A nanobody against a peptide-methionine (S)-S-oxide reductase

The surface covered by this nanobody combined two tryptophans at the end of the target chain, a loop rich in charged and polar residues, and parts of the neighbouring helices. The target was a peptide-methionine (S)-S-oxide reductase from Chlamydomonadales, or possibly one domain of it. Nothing here was measured: all structures and effects on binding were computed predictions.

Target sequence: MPEASFAKLPGVVKTRVGYTGGSRPNPTYESVCAGDGHTEAMRVWFDPAIISYEDLLKQFFREHDPTQKSKCQYKSAVWYHSEAQRTALAAVMKELEGKYRVRLATTVDPAGDWWDAEEYHQKYIEKSMMRRGSAGWW

Starting nanobody: EVQLVESGGGLVQPGGSLRLSCAASGGSVSTSPIGWFRQAPGKEREFVAAIDQRFGLTAYADSVKGRFTISADNSKNTAYLQMNSLKPEDTAVYYCAKKKTRDSDDWGQGTLVTVSS

Predicted complex (target, then binder):
């Protein structure tokens, strides 16, 4: 779960798991699993004096294989909140595609409507992060 | 889909060396992190080493630093774990893994390493 690794980074203030990218209001874990068009994503609040957006993007790409297409629920996707973020993301993606001669399946869109995932799902993700000490990656 | 096949395990005396290989198919070792994990009898699976070529990152568990080296050869689509100065405590089944989705990784079936006199 890529969301679990962000909470450990110095400079990340808060994380929440949720649903975005689709058109239906009020998605649930069940409707997203059934393919309602939404993606399960993480919203990350960070202190740019401690961690850069580029470092967050590196963490994002470290958590999955962005060249593989996945179900809409788990697709590789970034929703940016500013033009500066869009530009930084584009530069990182261009570098990865050129250096490794690959095509990324990652979608890039401006941030839109967001719905927090259910509290039980938030707690499930939180427990997963607690299990990732020396027995997890990195 | 991605398949990972480990090889190179076996019986070796303390102080010896082994090189493990993780051959990938259906995907590339260069598109996401590749790691090695191990599980000794009666213990939880633990992280050993990982490499992410895209960002020039390697990491090692403290218990293996200075003795083990992870590397990859993109032309062979294979990751390696060079294990030197082996100790009995290194005895375990070693698994190769590759990051896949947020919820899952691809895993090999494991290769047994036994360090015993």
């Amino acid at each position: 779960m890529p969301e679990a690794s962000f909470a450990k980074l110095p400079g990340v203030v808060k994380t929440r798991v949720g649903y975005t990218g689709g058109s239906r209001p009020n998605p649930t874990y069940e409707s997203v699993c059934a393919g309602d068009g939404h993606t399960e994503a993480m919203r990350v609040w960070f202190d740019p004096a401690i961690i850069s957006y580029e470092d967050l993007l590196k963490q994002f790409f470290r958590e999955h294989d962005p060249t593989q297409k996945s179900k809409c629920q788990y697709k590789s996707a970034v929703w940016y909140h500013s033009e500066a973020q869009r530009t930084a993301l584009a530069a990182v993606m261009k570098e990865l595609e050129g250096k490794y001669r690959v095509r990324l399946a990652t979608t890039v869109d401006p941030a839109g409507d967001w719905w927090d995932a259910e509290e039980y799902h938030q707690k499930y993700i939180e427990k997963s992060m607690m299990r990732r000490g020396s027995a997890g990656w990195w | 889909e991605v398949q990972l096949v480990e090889s190179g395990g076996g019986l070796v005396q303390p102080g010896g060396s082994l090189r493990l290989s993780c051959a990938a198919s259906g995907g590339s070792v260069s598109t996401s992190p590749i790691g090695w994990f191990r599980q000794a009898p009666g213990k939880e699976r633990e992280f050993v080493a990982a490499i992410d070529q895209r960002f020039g990152l390697t990491a090692y568990a403290d218990s293996v630093k200075g003795r083990f080296t992870i590397s990859a050869d993109n032309s062979k689509n294979t990751a390696y774990l060079q294990m030197n100065s082996l100790k009995p405590e290194d005895t375990a089944v070693y698994y190769c893994a590759k990051k896949k989705t947020r919820d899952s990784d691809d895993w090999g079936q494991g290769t047994l390493v036994t360090v015993s006199s």

Numbering runs sequentially along each chain, without an antibody numbering scheme. At the outset, binder CDR2 lay against the helices bearing target R62 and Y100, CDR1 and CDR3 met the loop around target D65, and all three CDRs joined the framework around target W137 and W138. At each step, a script made replacements in the best design so far, the parent, and the variant was compared with it.

1. D52M+K99H scored far below the parent. In CDR2, D52 had rested against target W138, while K99 in CDR3 had formed a salt bridge with target E63 and packed against H64 and W137. Histidine is shorter than lysine and mostly uncharged, so it may have lost that bridge. However, the variant could not be placed reliably on the target, and neither replacement could be singled out.

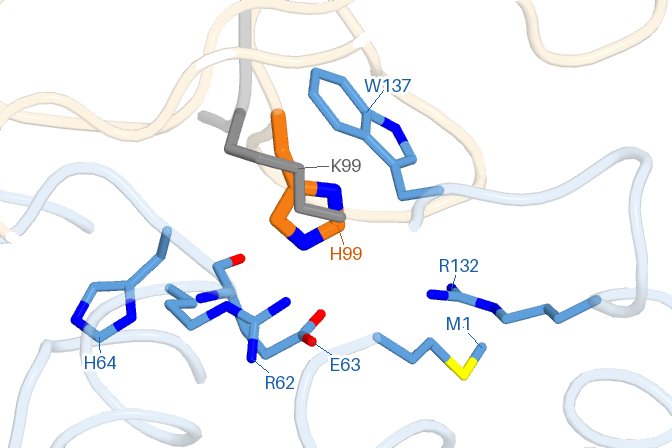
K99H, with the variant laid onto the parent's pose, near target E63, H64 and W137; in the close-ups, old side chains are gray, new ones orange and target residues blue. Each close-up shows one of several predicted models, with close polar atoms joined by dashes; a bond that most other predictions lack is treated as absent in the text.

2. K100R left predicted affinity essentially unchanged, and the parent was kept. Both residues at this CDR3 position made a backbone-to-backbone hydrogen bond with target D65, which probably explains why the side chain could be exchanged. Binder R102 gained a salt bridge with target E40, to no evident benefit.

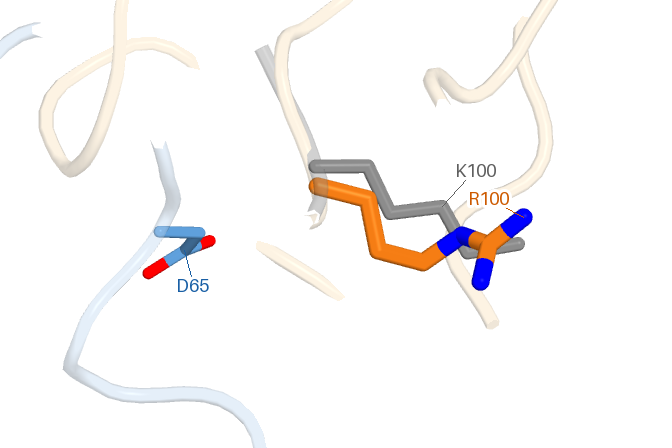
K100R beside target D65.

3. With T31N+R102P, the modelled interface deteriorated. T31 in CDR1 had hydrogen-bonded to target D65 and leaned on T67, while R102 in CDR3 had touched target P2 and bonded to the backbone of E40. Proline cannot donate a hydrogen bond and restricts the loop, a plausible cost, but no dependable pose emerged to distinguish the two changes.

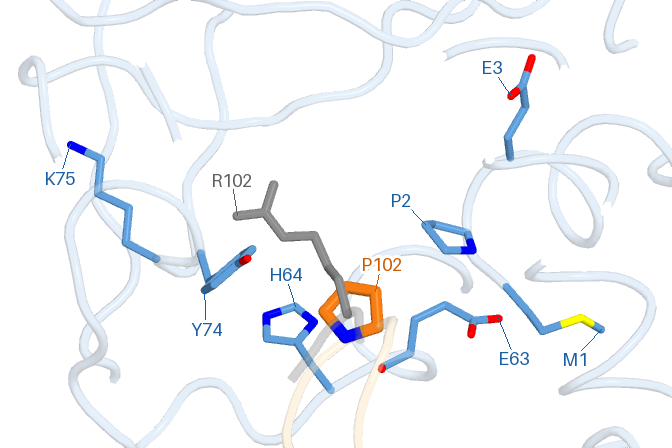
R102P near target P2, E63, H64 and Y74.

4. D52E+D105F was disfavored by the calculation. The longer E52 touched target R62 and W137 instead of W138. In CDR3, D105 had hydrogen-bonded to target W137, whereas F105 could not and lay against W138. Framework residues F37 and F47 also lost W137, suggesting that the fit around the tryptophans had been disturbed, despite new binder contacts with target Q68.

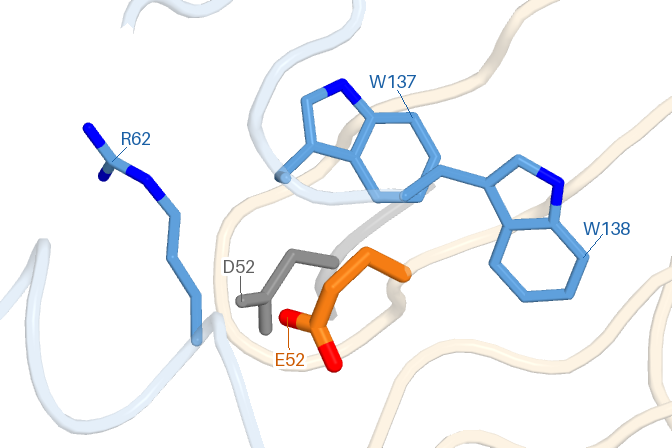
D52E with target R62, W137 and W138.

5. Predicted affinity fell sharply with F55M+T101R. The F55 ring in CDR2 had nestled among target K58, F61, R62 and L96, while T101 in CDR3 had only grazed target E63, H64 and S70. Flexible methionine may replace a flat ring poorly, or arginine may have crowded the loop; the pose was too uncertain to tell.

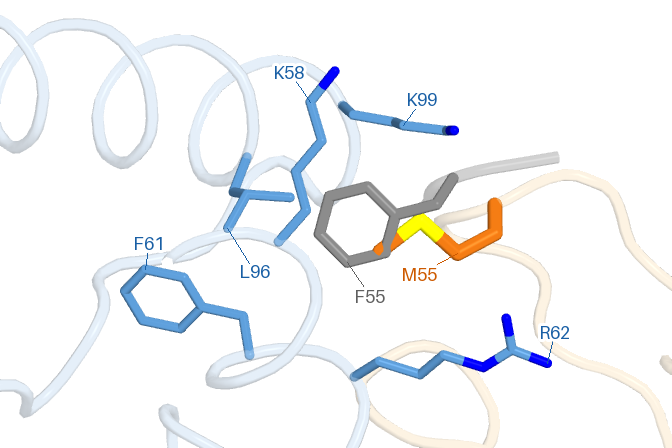
F55M among target K58, F61, R62 and L96.

6. A97K+R102K was computed to be strongly unfavorable, with no reliable pose. The small A97 in CDR3 had sat against target W137, where a long, charged lysine might be hard to accommodate. K102 kept the positive charge but lacked the broad hydrogen-bonding tip of arginine, the residue that had reached the backbone of target E40. Either could have contributed.

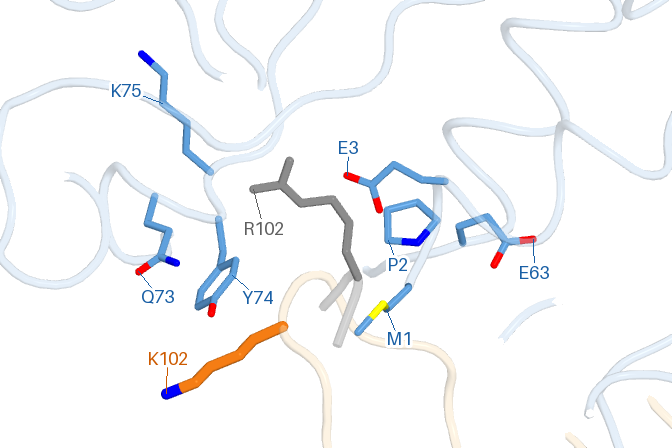
R102K, with the variant laid onto the parent's pose, near target P2, E63 and Y74.

7. D52F+K100R scored far below the parent and gave no trustworthy pose. Because K100R alone had been neutral, D52F was the likelier cause. Position 52 touched target W138 but also lay near the charged R62, a setting that may not suit a wholly nonpolar side chain.

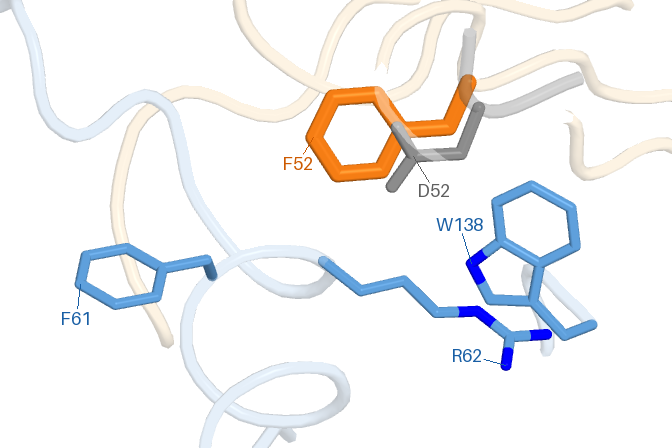
D52F near target F61, R62 and W138.

8. The calculation was indifferent to I51V, so the parent stayed. Isoleucine and valine both merely brushed target W138 from CDR2, and removing one carbon apparently mattered little there.

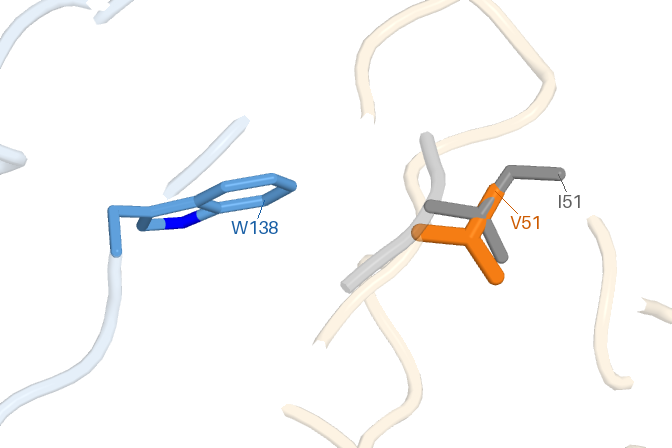
I51V near target W138.

9. With D103Y+S104D, the modelled interface improved, and the variant became the parent. D103 in CDR3 had put a negative charge near the equally negative target E40. Y103 hydrogen-bonded to E40 instead and packed against target P2, Y74 and I125. Position 104 made no lasting contact before or after, so exchanging repulsion for a bond and ring packing was the likely explanation, though the tyrosine was not tested alone.

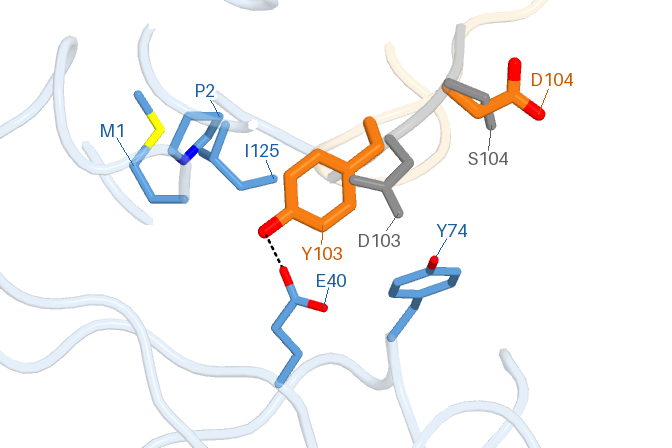
D103Y+S104D with target P2, E40, Y74 and I125.

10. I34W+F55Y brought a steep fall in predicted affinity. I34 in CDR1 had scarcely reached target W137, and the much bulkier tryptophan may have disrupted the nanobody's own packing. Y55 added a polar hydroxyl to a ring that had lain against target K58, F61 and L96. With no convincing pose, both explanations remained conjecture.

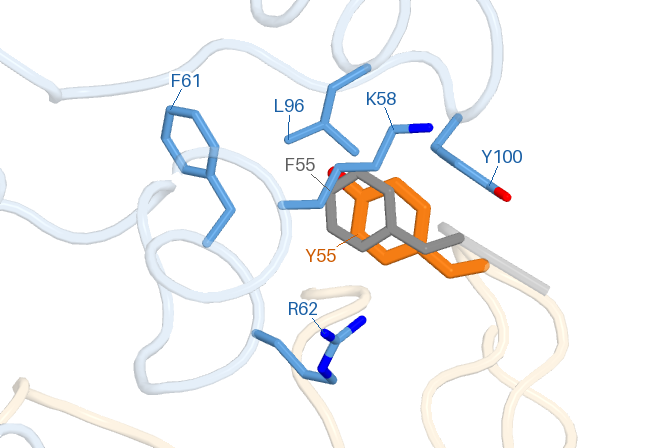
F55Y among target K58, F61, R62 and L96.

11. P33G was favored by the calculation and was carried forward. Proline in CDR1 had packed against target R62, W137 and W138, whereas glycine hardly touched the tryptophans. Binder F47 also lost target W138, while Y103 gained a backbone hydrogen bond to target R132. These contacts did not readily explain the gain, though a more flexible loop may have helped.

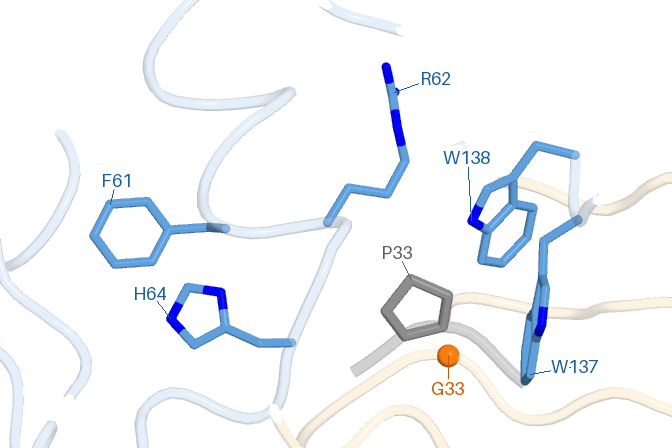
P33G near target R62, W137 and W138.

12. G33P+Y103T scored below the parent. Proline recovered its contacts with target R62 and the tryptophans, but the short T103 held no stable contact, giving up the bonds to target E40 and R132 and the packing on Y74 and I125. That loss probably hurt, although this step also reversed the preceding favorable replacement.

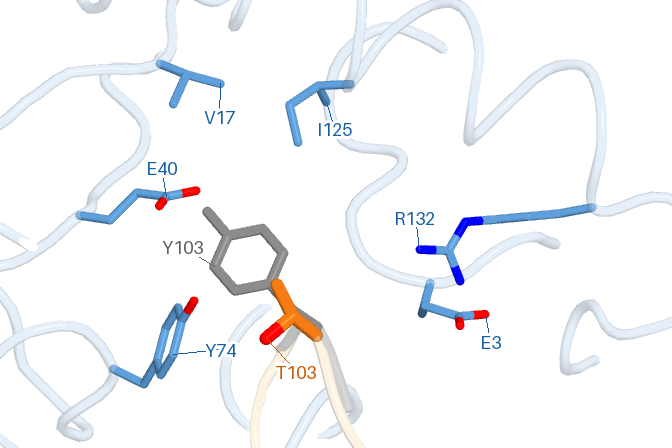
Y103T near target E40, Y74, I125 and R132.

13. Predicted affinity rose with D52H+R54V, giving a new parent. H52 kept the contact with target W138 and added R62; histidine offers a flat ring while remaining polar, which may suit that mixed site. Nearby in CDR2, R54 had bonded to the backbone of target F61 and touched L96 and Y100, whereas the compact V54 packed against target K99 and Y100. Binder Q53 lost its backbone hydrogen bond to target Y100 as T31 gained one. The credit belonged to the pair.

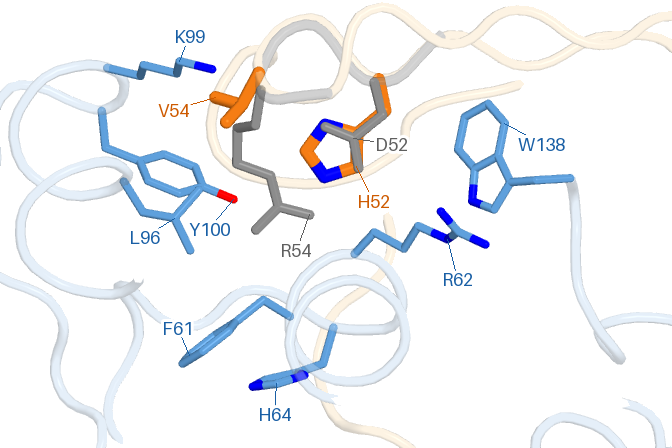
D52H+R54V with target R62, K99, Y100 and W138.

14. S30N+A50V scored about level with the parent and was not kept. N30 in CDR1, like serine, stayed at the fringe near target Y100. In CDR2, A50 had touched both target tryptophans, while the larger V50 packed only against W138. A backbone hydrogen bond from binder G26 to target Q68 may have offset lost contacts with target H64 and W138.

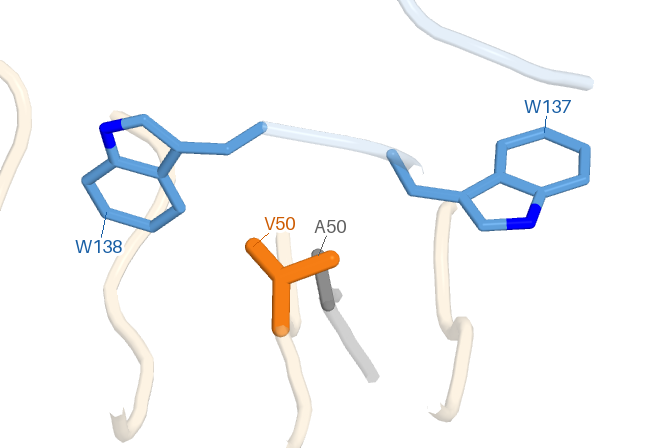
A50V with target W137 and W138.

15. I51V+L57M made no clear difference to the modelled interface, and the parent remained. V51 again only skimmed target W138. M57 in CDR2 preserved leucine's packing on W138 and also reached target R62, while binder K99 and R102 lost target H64. Either greasy side chain seemed adequate at position 57.

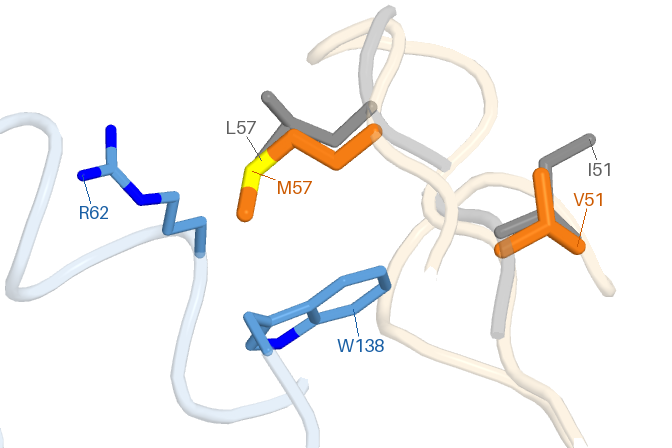
I51V+L57M with target R62 and W138.

16. S30I+G33P was computed to be favorable and became the parent. I30 made only glancing contact with target K99 and Y100, while P33 again packed against target R62, W137 and W138. Binder G26 gained a backbone hydrogen bond to target Q68, S32 reached target H64, and H52 reached target Y100. Since glycine had been preferred in step 11, either the value of proline depended on its changed neighbours or I30 outweighed its cost.

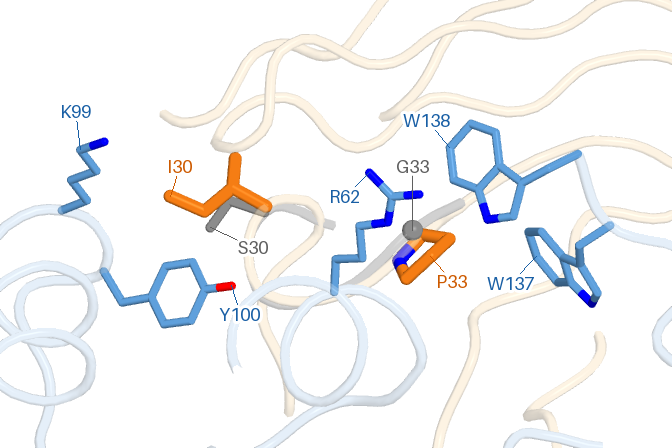
S30I+G33P with target R62, Y100, W137 and W138.

17. The modelled interface deteriorated greatly with S28K+K98M, which was discarded. Position 28 in CDR1 stayed peripheral, brushing target Q68 instead of D65. K98 in CDR3 had formed a salt bridge with target D65, but neutral M98 only grazed target W137. Binder G26 lost its bond to target Q68, and T31 its packing on T67 and Y100, as new contacts appeared at target H64 and P66. Losing the bridge probably let the binder shift, though K98M was not isolated.

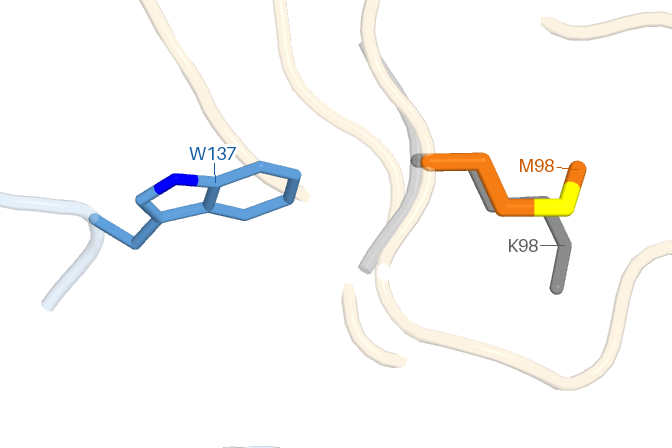
K98M near target W137, with the parent laid onto the variant's pose.

The best design came from step 16 and carried S30I+D52H+R54V+D103Y+S104D, with position 33 back at its original proline. It scored far above the starting nanobody, and its interface was predicted with confidence.

Final nanobody: EVQLVESGGGLVQPGGSLRLSCAASGGSVITSPIGWFRQAPGKEREFVAAIHQVFGLTAYADSVKGRFTISADNSKNTAYLQMNSLKPEDTAVYYCAKKKTRYDDDWGQGTLVTVSS

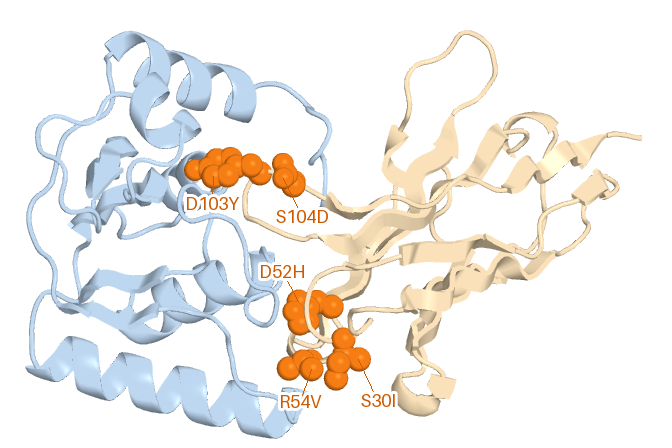
The whole final complex, with the target pale blue, the binder pale orange and side chains that differ from the start as orange spheres.

The predictions favored a binder that enclosed target W137 and W138 with small residues at 50, 59 and 97, nonpolar ones at 33, 37, 47 and 57, and a hydrogen bond from D105. Target D65 was held by the positive K98, by T31 and by the backbone at 100. Along the target helices, the favored set was a polar ring at binder 52, a compact valine at 54 and phenylalanine at 55. Near target E40 and Y74, it was arginine at binder 102 and tyrosine at 103, a ring that could both pack and donate a hydrogen bond.

Conservative replacements at binder 51, 57 and 100 were tolerated, and the preference at 33 appeared to depend on context. The calculations argued against a wholly nonpolar residue at 52, an acid at 103 facing target E40, bulk at 34 or 97, and giving up K98, K99, F55, R102 or D105. Those warnings came from paired replacements, so each remains an inference about the individual position.